# Design review: a minibinder against 4-carboxymuconolactone decarboxylase

Target, from an Acidobacteriota bacterium: MTDEEHFEKGLTMLRTMVGDAEADRIRHGWRDMSPDLERFILEFVAGRIWTRSTLDLKTRSLSTIAVLMALGRTSALELNVRMALGNGATKEEIFEVMLHMAPYAGFPAVWDGMKIASRIFSEGRTP

Starting binder: MSRLMRLFLRVVRNTLEEYERTGSGEAAFRATVRRFVGPALTPEENVFAFQGAAFLRDLVREDADEVRRFLRNFD

The two are predicted to dock like this:
């Protein structure tokens, strides 16, 4: 499979997870920072890593959430919580991963993750 | 809602409520530990509740309003 085929596969993957309009907004944001960044993420991260079948997409999403939360990567965490919902993870599963990290990442990381996830989950609620 | 998530929210809520009542993060921490840490929880849950209460002790002193806003997402 060529680099361009991986890029297109990665873009399709992103569109499947978050929808066409959001995918375009996100990828153009990466491109505006650097065309190499957009290409790296779509070609390699999405196109070569996330397309591997050994782990299903839900498992990949939950694992990614754990790492991003532990490292304090809050912008990436927000995106990956949304992607996890798109990949079939439940709100309960996402909270459980975050709680599971308490002994490994400490409560400051868990608190930050819980804030982000609970805000995302509440976006459909009417005041 | 999972058993562990319910424990987490109870620890958060009790610590905030006791802080608001007493003005003391230490009093809130001790009250939360007294209420939740014990033989009704597994050893892992007891460590979780104790460490969570200690974290919330510091958080409520720093920004009780943040904790209150967080809890509204679970009303």
């Amino acid at each position: 499979m060529t680099d361009e085929e991986h890029f297109e596969k990665g873009l399709t993957m992103l569109r499947t997870m978050v929808g066409d309009a959001e995918a375009d907004r996100i990828r153009h944001g990466w491109r505006d920072m650097s065309p190499d960044l957009e290409r790296f993420i779509l070609e390699f991260v999405a196109g070569r890593i996330w397309t591997r079948s050994t782990l299903d997409l839900k498992t990949r999403s939950l694992s990614t959430i754990a790492v991003l939360m532990a490292l304090g990567r809050t912008s990436a965490l927000e995106l990956n919580v949304r992607m996890a919902l798109g990949n079939g993870a439940t709100k309960e599963e996402i909270f459980e991963v975050m709680l599971h990290m308490a002994p490994y990442a400490g409560f400051p990381a868990v608190w930050d993750g819980m804030k982000i996830a609970s805000r995302i989950f509440s976006e459909g609620r009417t005041p | 809602m999972s058993r562990l998530m319910r424990l987490f929210l109870r620890v958060v809520r009790n610590t905030l409520e006791e802080y608001e009542r007493t003005g003391s993060g230490e009093a809130a921490f001790r009250a939360t530990v007294r209420r939740f840490v014990g033989p009704a929880l597994t050893p892992e849950e007891n460590v979780f509740a104790f460490q969570g209460a200690a974290f919330l002790r510091d958080l409520v002193r720093e920004d009780a309003d943040e904790v209150r806003r967080f809890l509204r997402n679970f009303d």

The site was a helical, largely hydrophobic surface formed by target residues Phe95, Leu99, Ala102, Phe107, Pro108, Trp111 and Met114, together with the polar Glu96, Lys115, Ser118 and Arg119. The 75-residue binder met it with helices 1, 3 and 4. Below, residues numbered up to 75 belong to the binder, and those numbered 95 or higher belong to the target. All structures and binding effects described here were predicted by computation, and none was measured.

## The chain ends and the contacts of helices 1 and 4

Round 1 applied p.Ser2Ala + p.Asp75Gln to the binder's terminal loops, where Ser2 only grazed target Glu96 and Asp75 had no lasting partner. The variant was predicted to bind worse than the starting design. It could not be placed reliably on the target, and the sparse original contacts did not explain the loss.

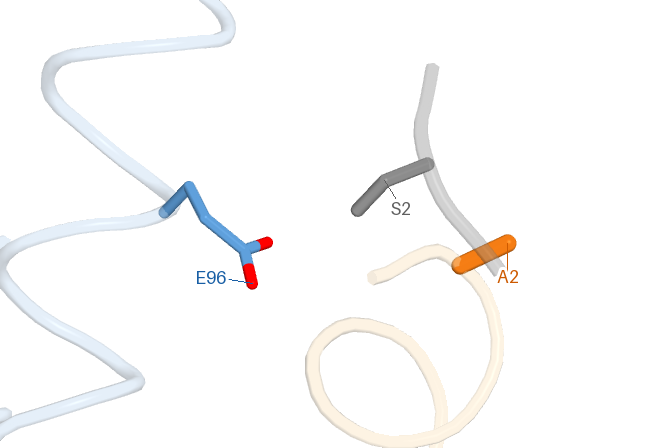
The p.Ser2Ala replacement beside target Glu96, with the old side chain in gray, the new one in orange and the target in blue. Each close-up shows one of several predicted models, with close polar atoms joined by dashes; a bond that most other predictions lack is treated as absent in the text.

Round 2 tested p.Glu66Tyr in helix 4. Glu66 hydrogen-bonded to target Trp111 and lay against Lys115, forming a salt bridge with it. This replacement was expected to reduce affinity greatly. No dependable binding mode emerged, plausibly because a bulky, neutral ring could not reproduce the carboxylate's pairing with the lysine and the indole.

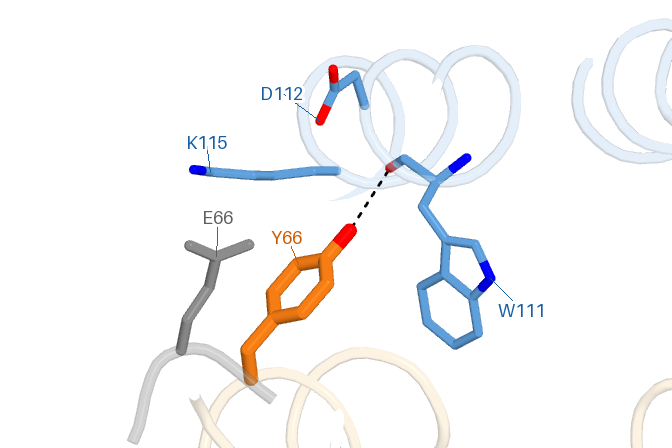
The p.Glu66Tyr replacement with target Trp111, Asp112 and Lys115.

In round 3, p.Phe74Ser replaced a helix 4 ring that rested on target Phe95 and Ser118. The design was predicted to bind worse. Ser74 hydrogen-bonded to Ser118 but did not reach Phe95. Binder Asn73 lost its own bond to Ser118 and settled against Ser122, while Phe70 gained contact with Ser118. These adjustments apparently did not make up for the missing aromatic packing.

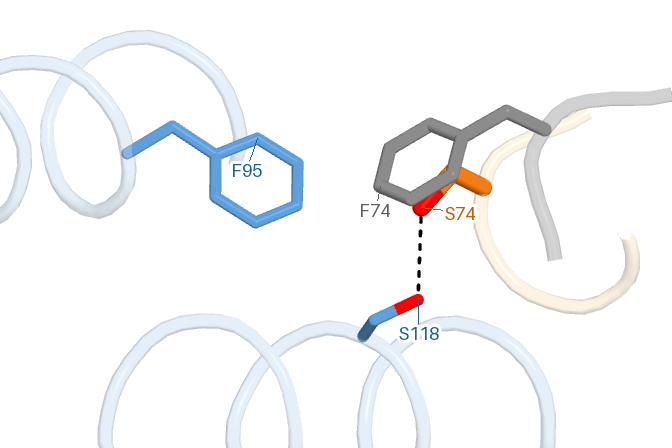
Target Phe95 and Ser118 around p.Phe74Ser.

Round 4 introduced p.Phe8Glu in helix 1, where Phe8 sat among target Leu99, Phe107, Trp111 and Met114. A large reduction in affinity was expected, and the model of the complex was uncertain. The likely cause was the cost of burying a charge among nonpolar side chains, added to the loss of the ring.

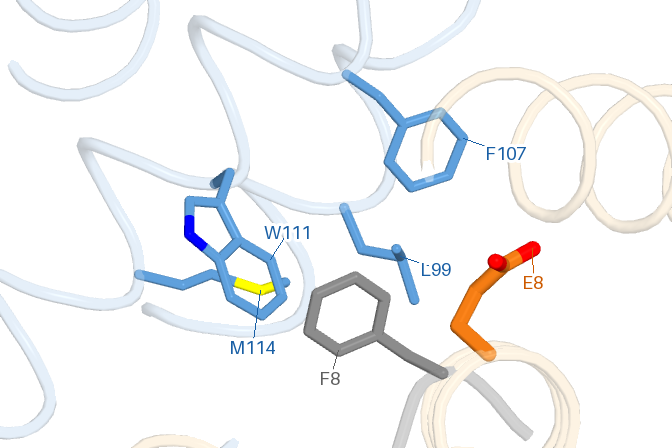
The p.Phe8Glu replacement among target Leu99, Phe107, Trp111 and Met114.

Round 5 combined p.Phe48Tyr + p.Glu66Arg. Phe48, in helix 3, touched target Leu99, Ala102 and Phe107, while Glu66 engaged Trp111 and Lys115. The pair was predicted to bind much worse and gave no trustworthy arrangement. Arginine may have repelled Lys115, or the added hydroxyl may have suited the nonpolar patch poorly; the two effects could not be separated.

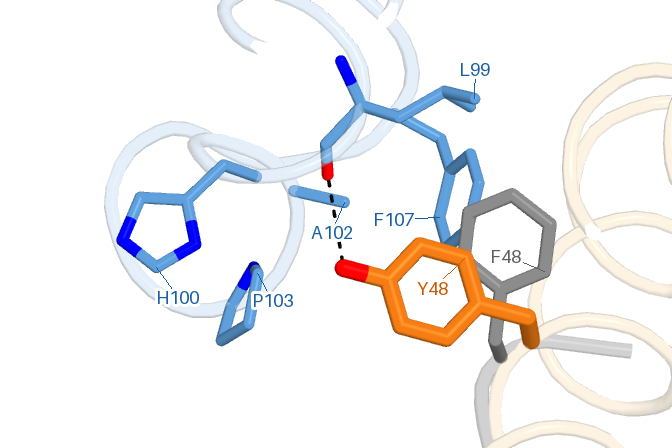
The p.Phe48Tyr replacement near target Leu99, His100, Ala102, Pro103 and Phe107.

Round 6 returned to the ring lying on target Phe95 and Ser118, with p.Phe74Tyr. Predicted affinity was essentially unchanged, and the replacement was not kept. Tyr74 preserved the Phe95 contact and hydrogen-bonded to Ser118, while binder Asn73 lost its bond there. Serine had made the same exchange of hydrogen bonds, so the ring was probably what mattered at this position.

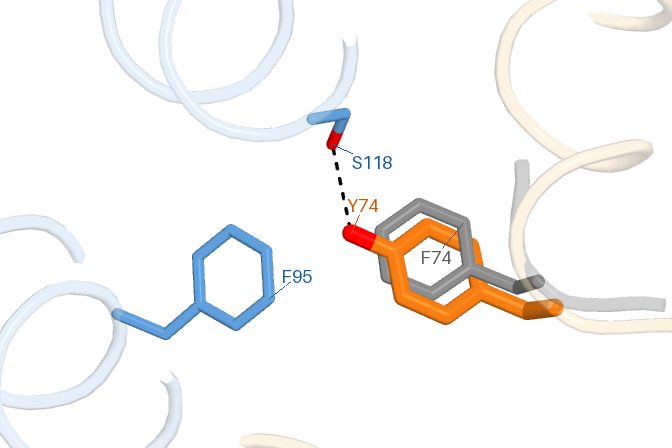
The p.Phe74Tyr replacement beside target Phe95 and Ser118.

Round 7 made two replacements in helix 4, p.Val67Ile + p.Phe74Asp. Val67 leaned on target Trp111, and Phe74 on Phe95 and Ser118. Together they were expected to reduce affinity sharply. The new contacts could not be assigned with confidence. Trading the ring for a charge near Phe95 was a plausible cause, although crowding by isoleucine could not be excluded.

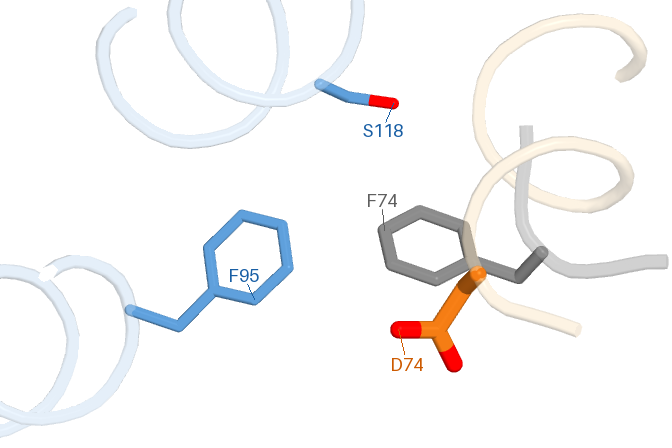
Target Phe95 and Ser118 with p.Phe74Asp.

## Around target Trp111, Ser118 and Leu99

Round 8 paired p.Val12Thr + p.Asn73Arg. Val12, in helix 1, touched target Trp111; Asn73, in helix 4, lay against Ser118 and hydrogen-bonded to it and to Ser122. The variant was predicted to bind about as well as the starting design and was set aside. Thr12, similar in shape to valine, still met Trp111. Arg73 bonded to Ser118 and the Lys115 backbone and stretched along Ser118 and Arg119, perhaps exchanging one set of polar contacts for another of similar value.

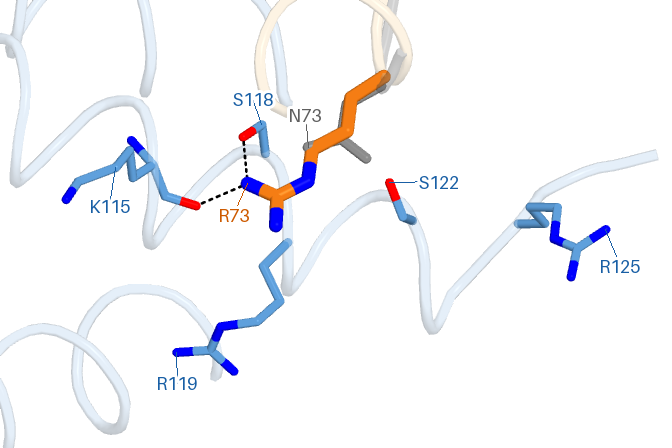
The p.Asn73Arg replacement with target Lys115, Ser118, Arg119, Ser122 and Arg125.

In round 9 the replacements were p.Met5Phe + p.Leu59Ala. Met5, in helix 1, contacted target Phe95, Leu99 and Met114, and Leu59, in helix 3, contacted Trp111. This design was predicted to bind worse. Phe5 kept methionine's partners, but Ala59 fell short of the target. Binder Glu66 also lost its hydrogen bond to Trp111, and Phe48 its contact with Ala102. Thinner packing around Trp111, a shift forced by the rigid Phe5, or both could have been responsible.

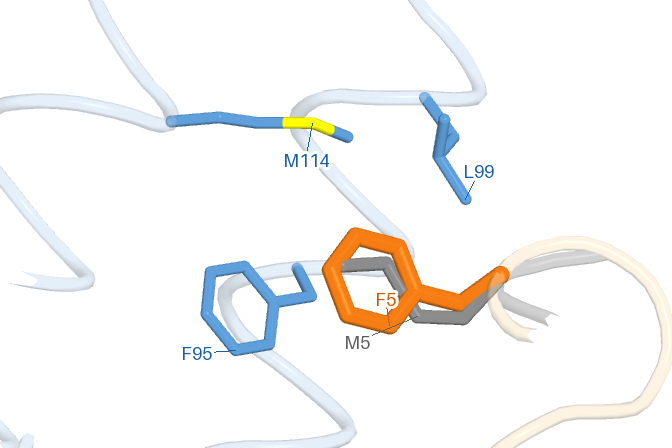
The p.Met5Phe replacement among target Phe95, Leu99 and Met114.

Round 10 tried p.Phe48Gly + p.Glu66Lys, altering the ring on target Leu99, Ala102 and Phe107 and the acid paired with Trp111 and Lys115. Affinity was expected to fall steeply, and no reliable complex was obtained. Glycine removed the side chain and could have loosened helix 3, while lysine put a like charge near Lys115. Either might have sufficed.

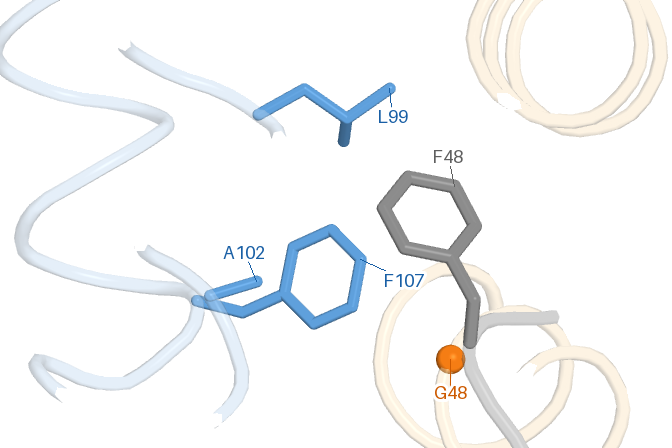
Target Leu99, Ala102 and Phe107 around p.Phe48Gly.

Round 11 changed two polar residues of helix 4 through p.Glu66Ala + p.Asn73Gln. Their target partners had been Trp111 and Lys115, and Ser118 and Ser122, respectively. The result was predicted to bind worse, with its position on the target unresolved. Alanine could supply neither the salt bridge nor the hydrogen bond of Glu66, a likely reason given round 2, though the longer Gln73 may have contributed.

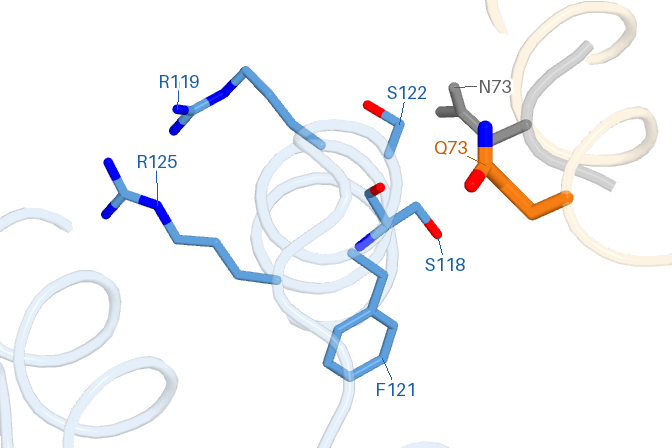
The p.Asn73Gln replacement near target Ser118, Arg119, Phe121, Ser122 and Arg125.

Round 12 introduced two acids, p.Ser2Asp + p.Phe48Glu. Ser2 lay at the fringe of target Glu96, and Phe48 covered Leu99, Ala102 and Phe107. The combination was expected to reduce affinity severely and yielded no credible binding geometry. A carboxylate on that nonpolar patch was probably costly, and Asp2 may also have repelled Glu96.

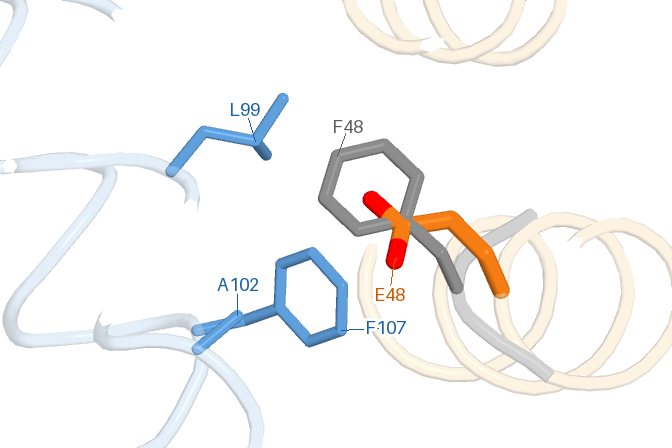
The p.Phe48Glu replacement facing target Leu99, Ala102 and Phe107.

## Helix 3 against target Phe107

Round 13, still working from the starting design, made p.Gln51Asp at a helix 3 residue that rested against target Phe107. The variant was predicted to bind better and became the best design so far. Asp51 touched the same ring, so its contacts offered no clear explanation for the gain.

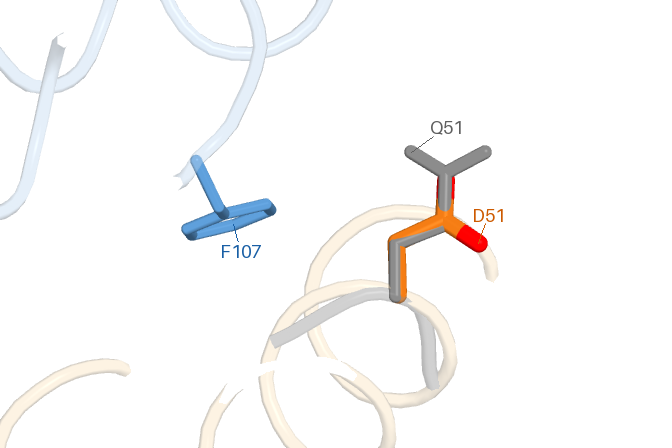
The p.Gln51Asp replacement beside target Phe107.

Round 14 added p.Pro39Tyr + p.Gly52Leu to the Asp51 design. Pro39 sat in a loop without persistent target contact, and Gly52, in helix 3, only brushed Phe107. The pair was expected to enhance affinity, and both were carried forward. Leu52 now packed against Phe107, Tyr39 stayed off the interface, and a hydrogen bond that binder Ser2 had made to Glu96 in the preceding design disappeared. Leucine plausibly filled a gap and steadied the helix, but an indirect effect of Tyr39 remained possible.

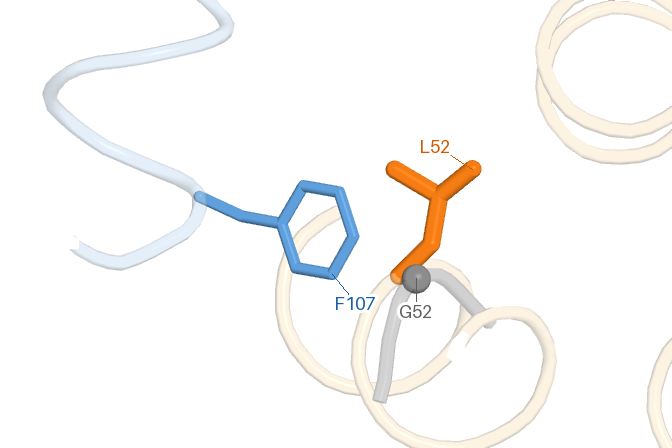
Target Phe107 with p.Gly52Leu.

Round 15 applied p.Met5Phe + p.Leu52Val to that design, in which Met5 met target Phe95, Leu99 and Met114 and Leu52 met Phe107. It was predicted to bind much worse than the best design so far. Both new residues kept those partners, and the Ser2 bond to Glu96 returned. However, binder Val12 left Trp111, and Asn73 lost its bond to Ser118 and its packing on Ser122. A bulkier residue 5 and a shorter, β-branched residue 52 may have changed how the binder sat.

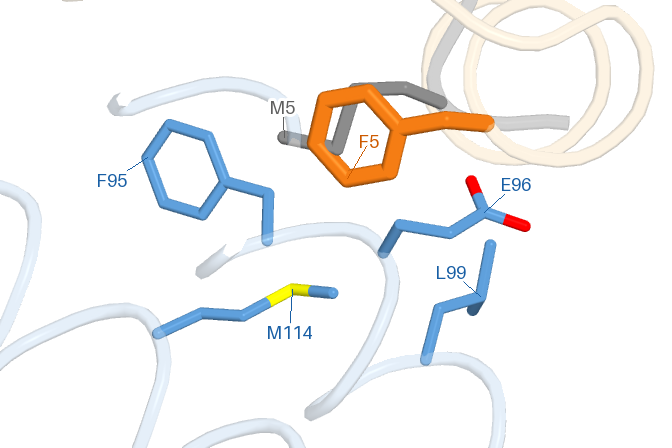
The p.Met5Phe replacement with target Phe95, Glu96, Leu99 and Met114.

## Packing on target Phe95, Ser118 and Trp111

Round 16 made p.Met5Leu + p.Asn73Leu in the round 14 design. Met5 contacted target Phe95, Leu99 and Met114. Asn73 touched and hydrogen-bonded to Ser118 and Ser122, and had a backbone hydrogen bond with Arg125. These replacements were expected to enhance affinity, and the variant became the best design so far. Leu5 kept Phe95 and Leu99 but gave up Met114, which binder Phe74 now reached. Leu73 lay against Lys115 and Ser118, with a backbone hydrogen bond to the latter, and Ser2 again bonded to Glu96. Leucine's nonpolar surface and helical preference may have outweighed the lost polar bonds, though neither replacement was tested alone.

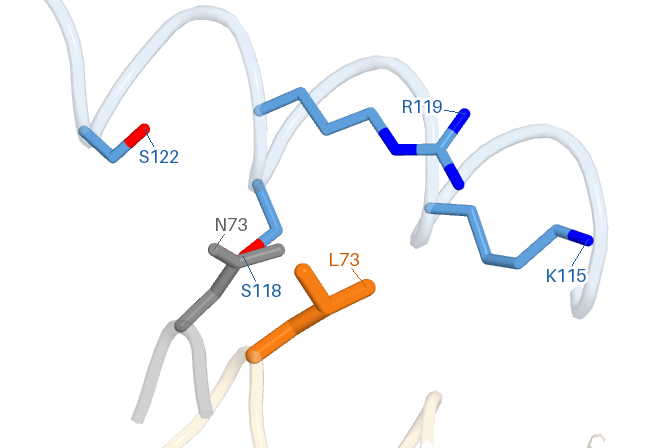
The p.Asn73Leu replacement near target Lys115, Ser118, Arg119 and Ser122.

Round 17 followed with p.Leu5Met + p.Leu56Ala. Leu5 rested on target Phe95 and Leu99, and Leu56, in helix 3, on Trp111. Compared with the round 16 design, this one was predicted to bind far worse. Met5 regained Met114, but Ala56 made no stable contact, and Trp111 lost its packing with binder Phe8 and Val12 and its hydrogen bond with Glu66. Because those contacts had coexisted with Met5 earlier, shortening Leu56 was the likelier cause, although it was not isolated.

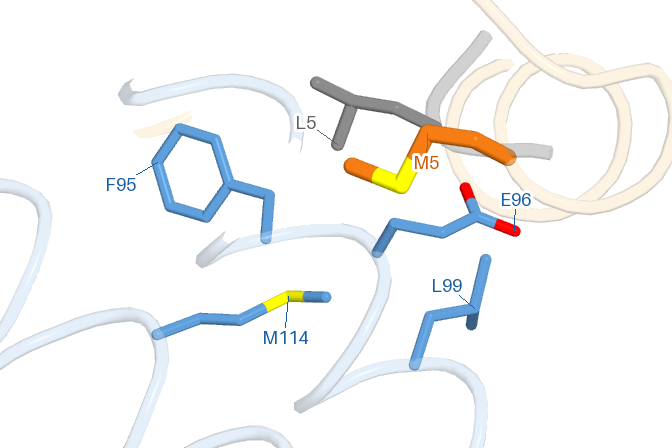
Target Phe95, Glu96, Leu99 and Met114 around p.Leu5Met.

## The whole interface

The best design overall came from round 16 and carried p.Met5Leu + p.Pro39Tyr + p.Gln51Asp + p.Gly52Leu + p.Asn73Leu. It was predicted to bind far better than the starting design, and its interface was modelled with confidence.

Final binder: MSRLLRLFLRVVRNTLEEYERTGSGEAAFRATVRRFVGYALTPEENVFAFDLAAFLRDLVREDADEVRRFLRLFD

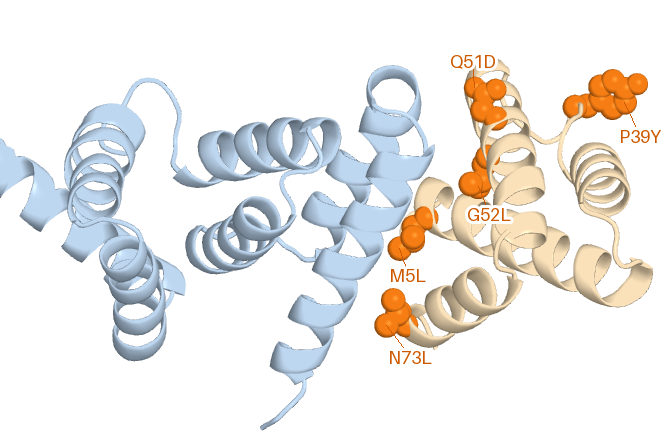
The final complex, with the target in pale blue, the binder in pale orange and side chains that differ from the start as orange spheres.

The predictions favored broad hydrophobic coverage of target Leu99, Phe107, Trp111 and Met114. Binder Phe8, Phe48, Phe55 and Phe70 supplied the aromatic core, although the last two were never varied, and Val12, Leu56, Leu59 and Val67 surrounded Trp111. Position 66 called for glutamate, which linked Trp111 and Lys115; every variant lacking it was predicted to bind worse. Position 74 called for a ring against Phe95, either phenylalanine or tyrosine. Aspartate was favored over glutamine at 51, and leucine was favored at 5, 52 and 73, though only on the evidence of paired replacements.

The predictions argued most directly against an acid at binder position 8, giving up the carboxylate at 66 and removing the ring at 74. With less certainty, since these came in pairs, they also argued against tyrosine, glycine or glutamate at 48, phenylalanine at 5, valine at 52, and trimming Leu56 or Leu59 to alanine beside target Trp111.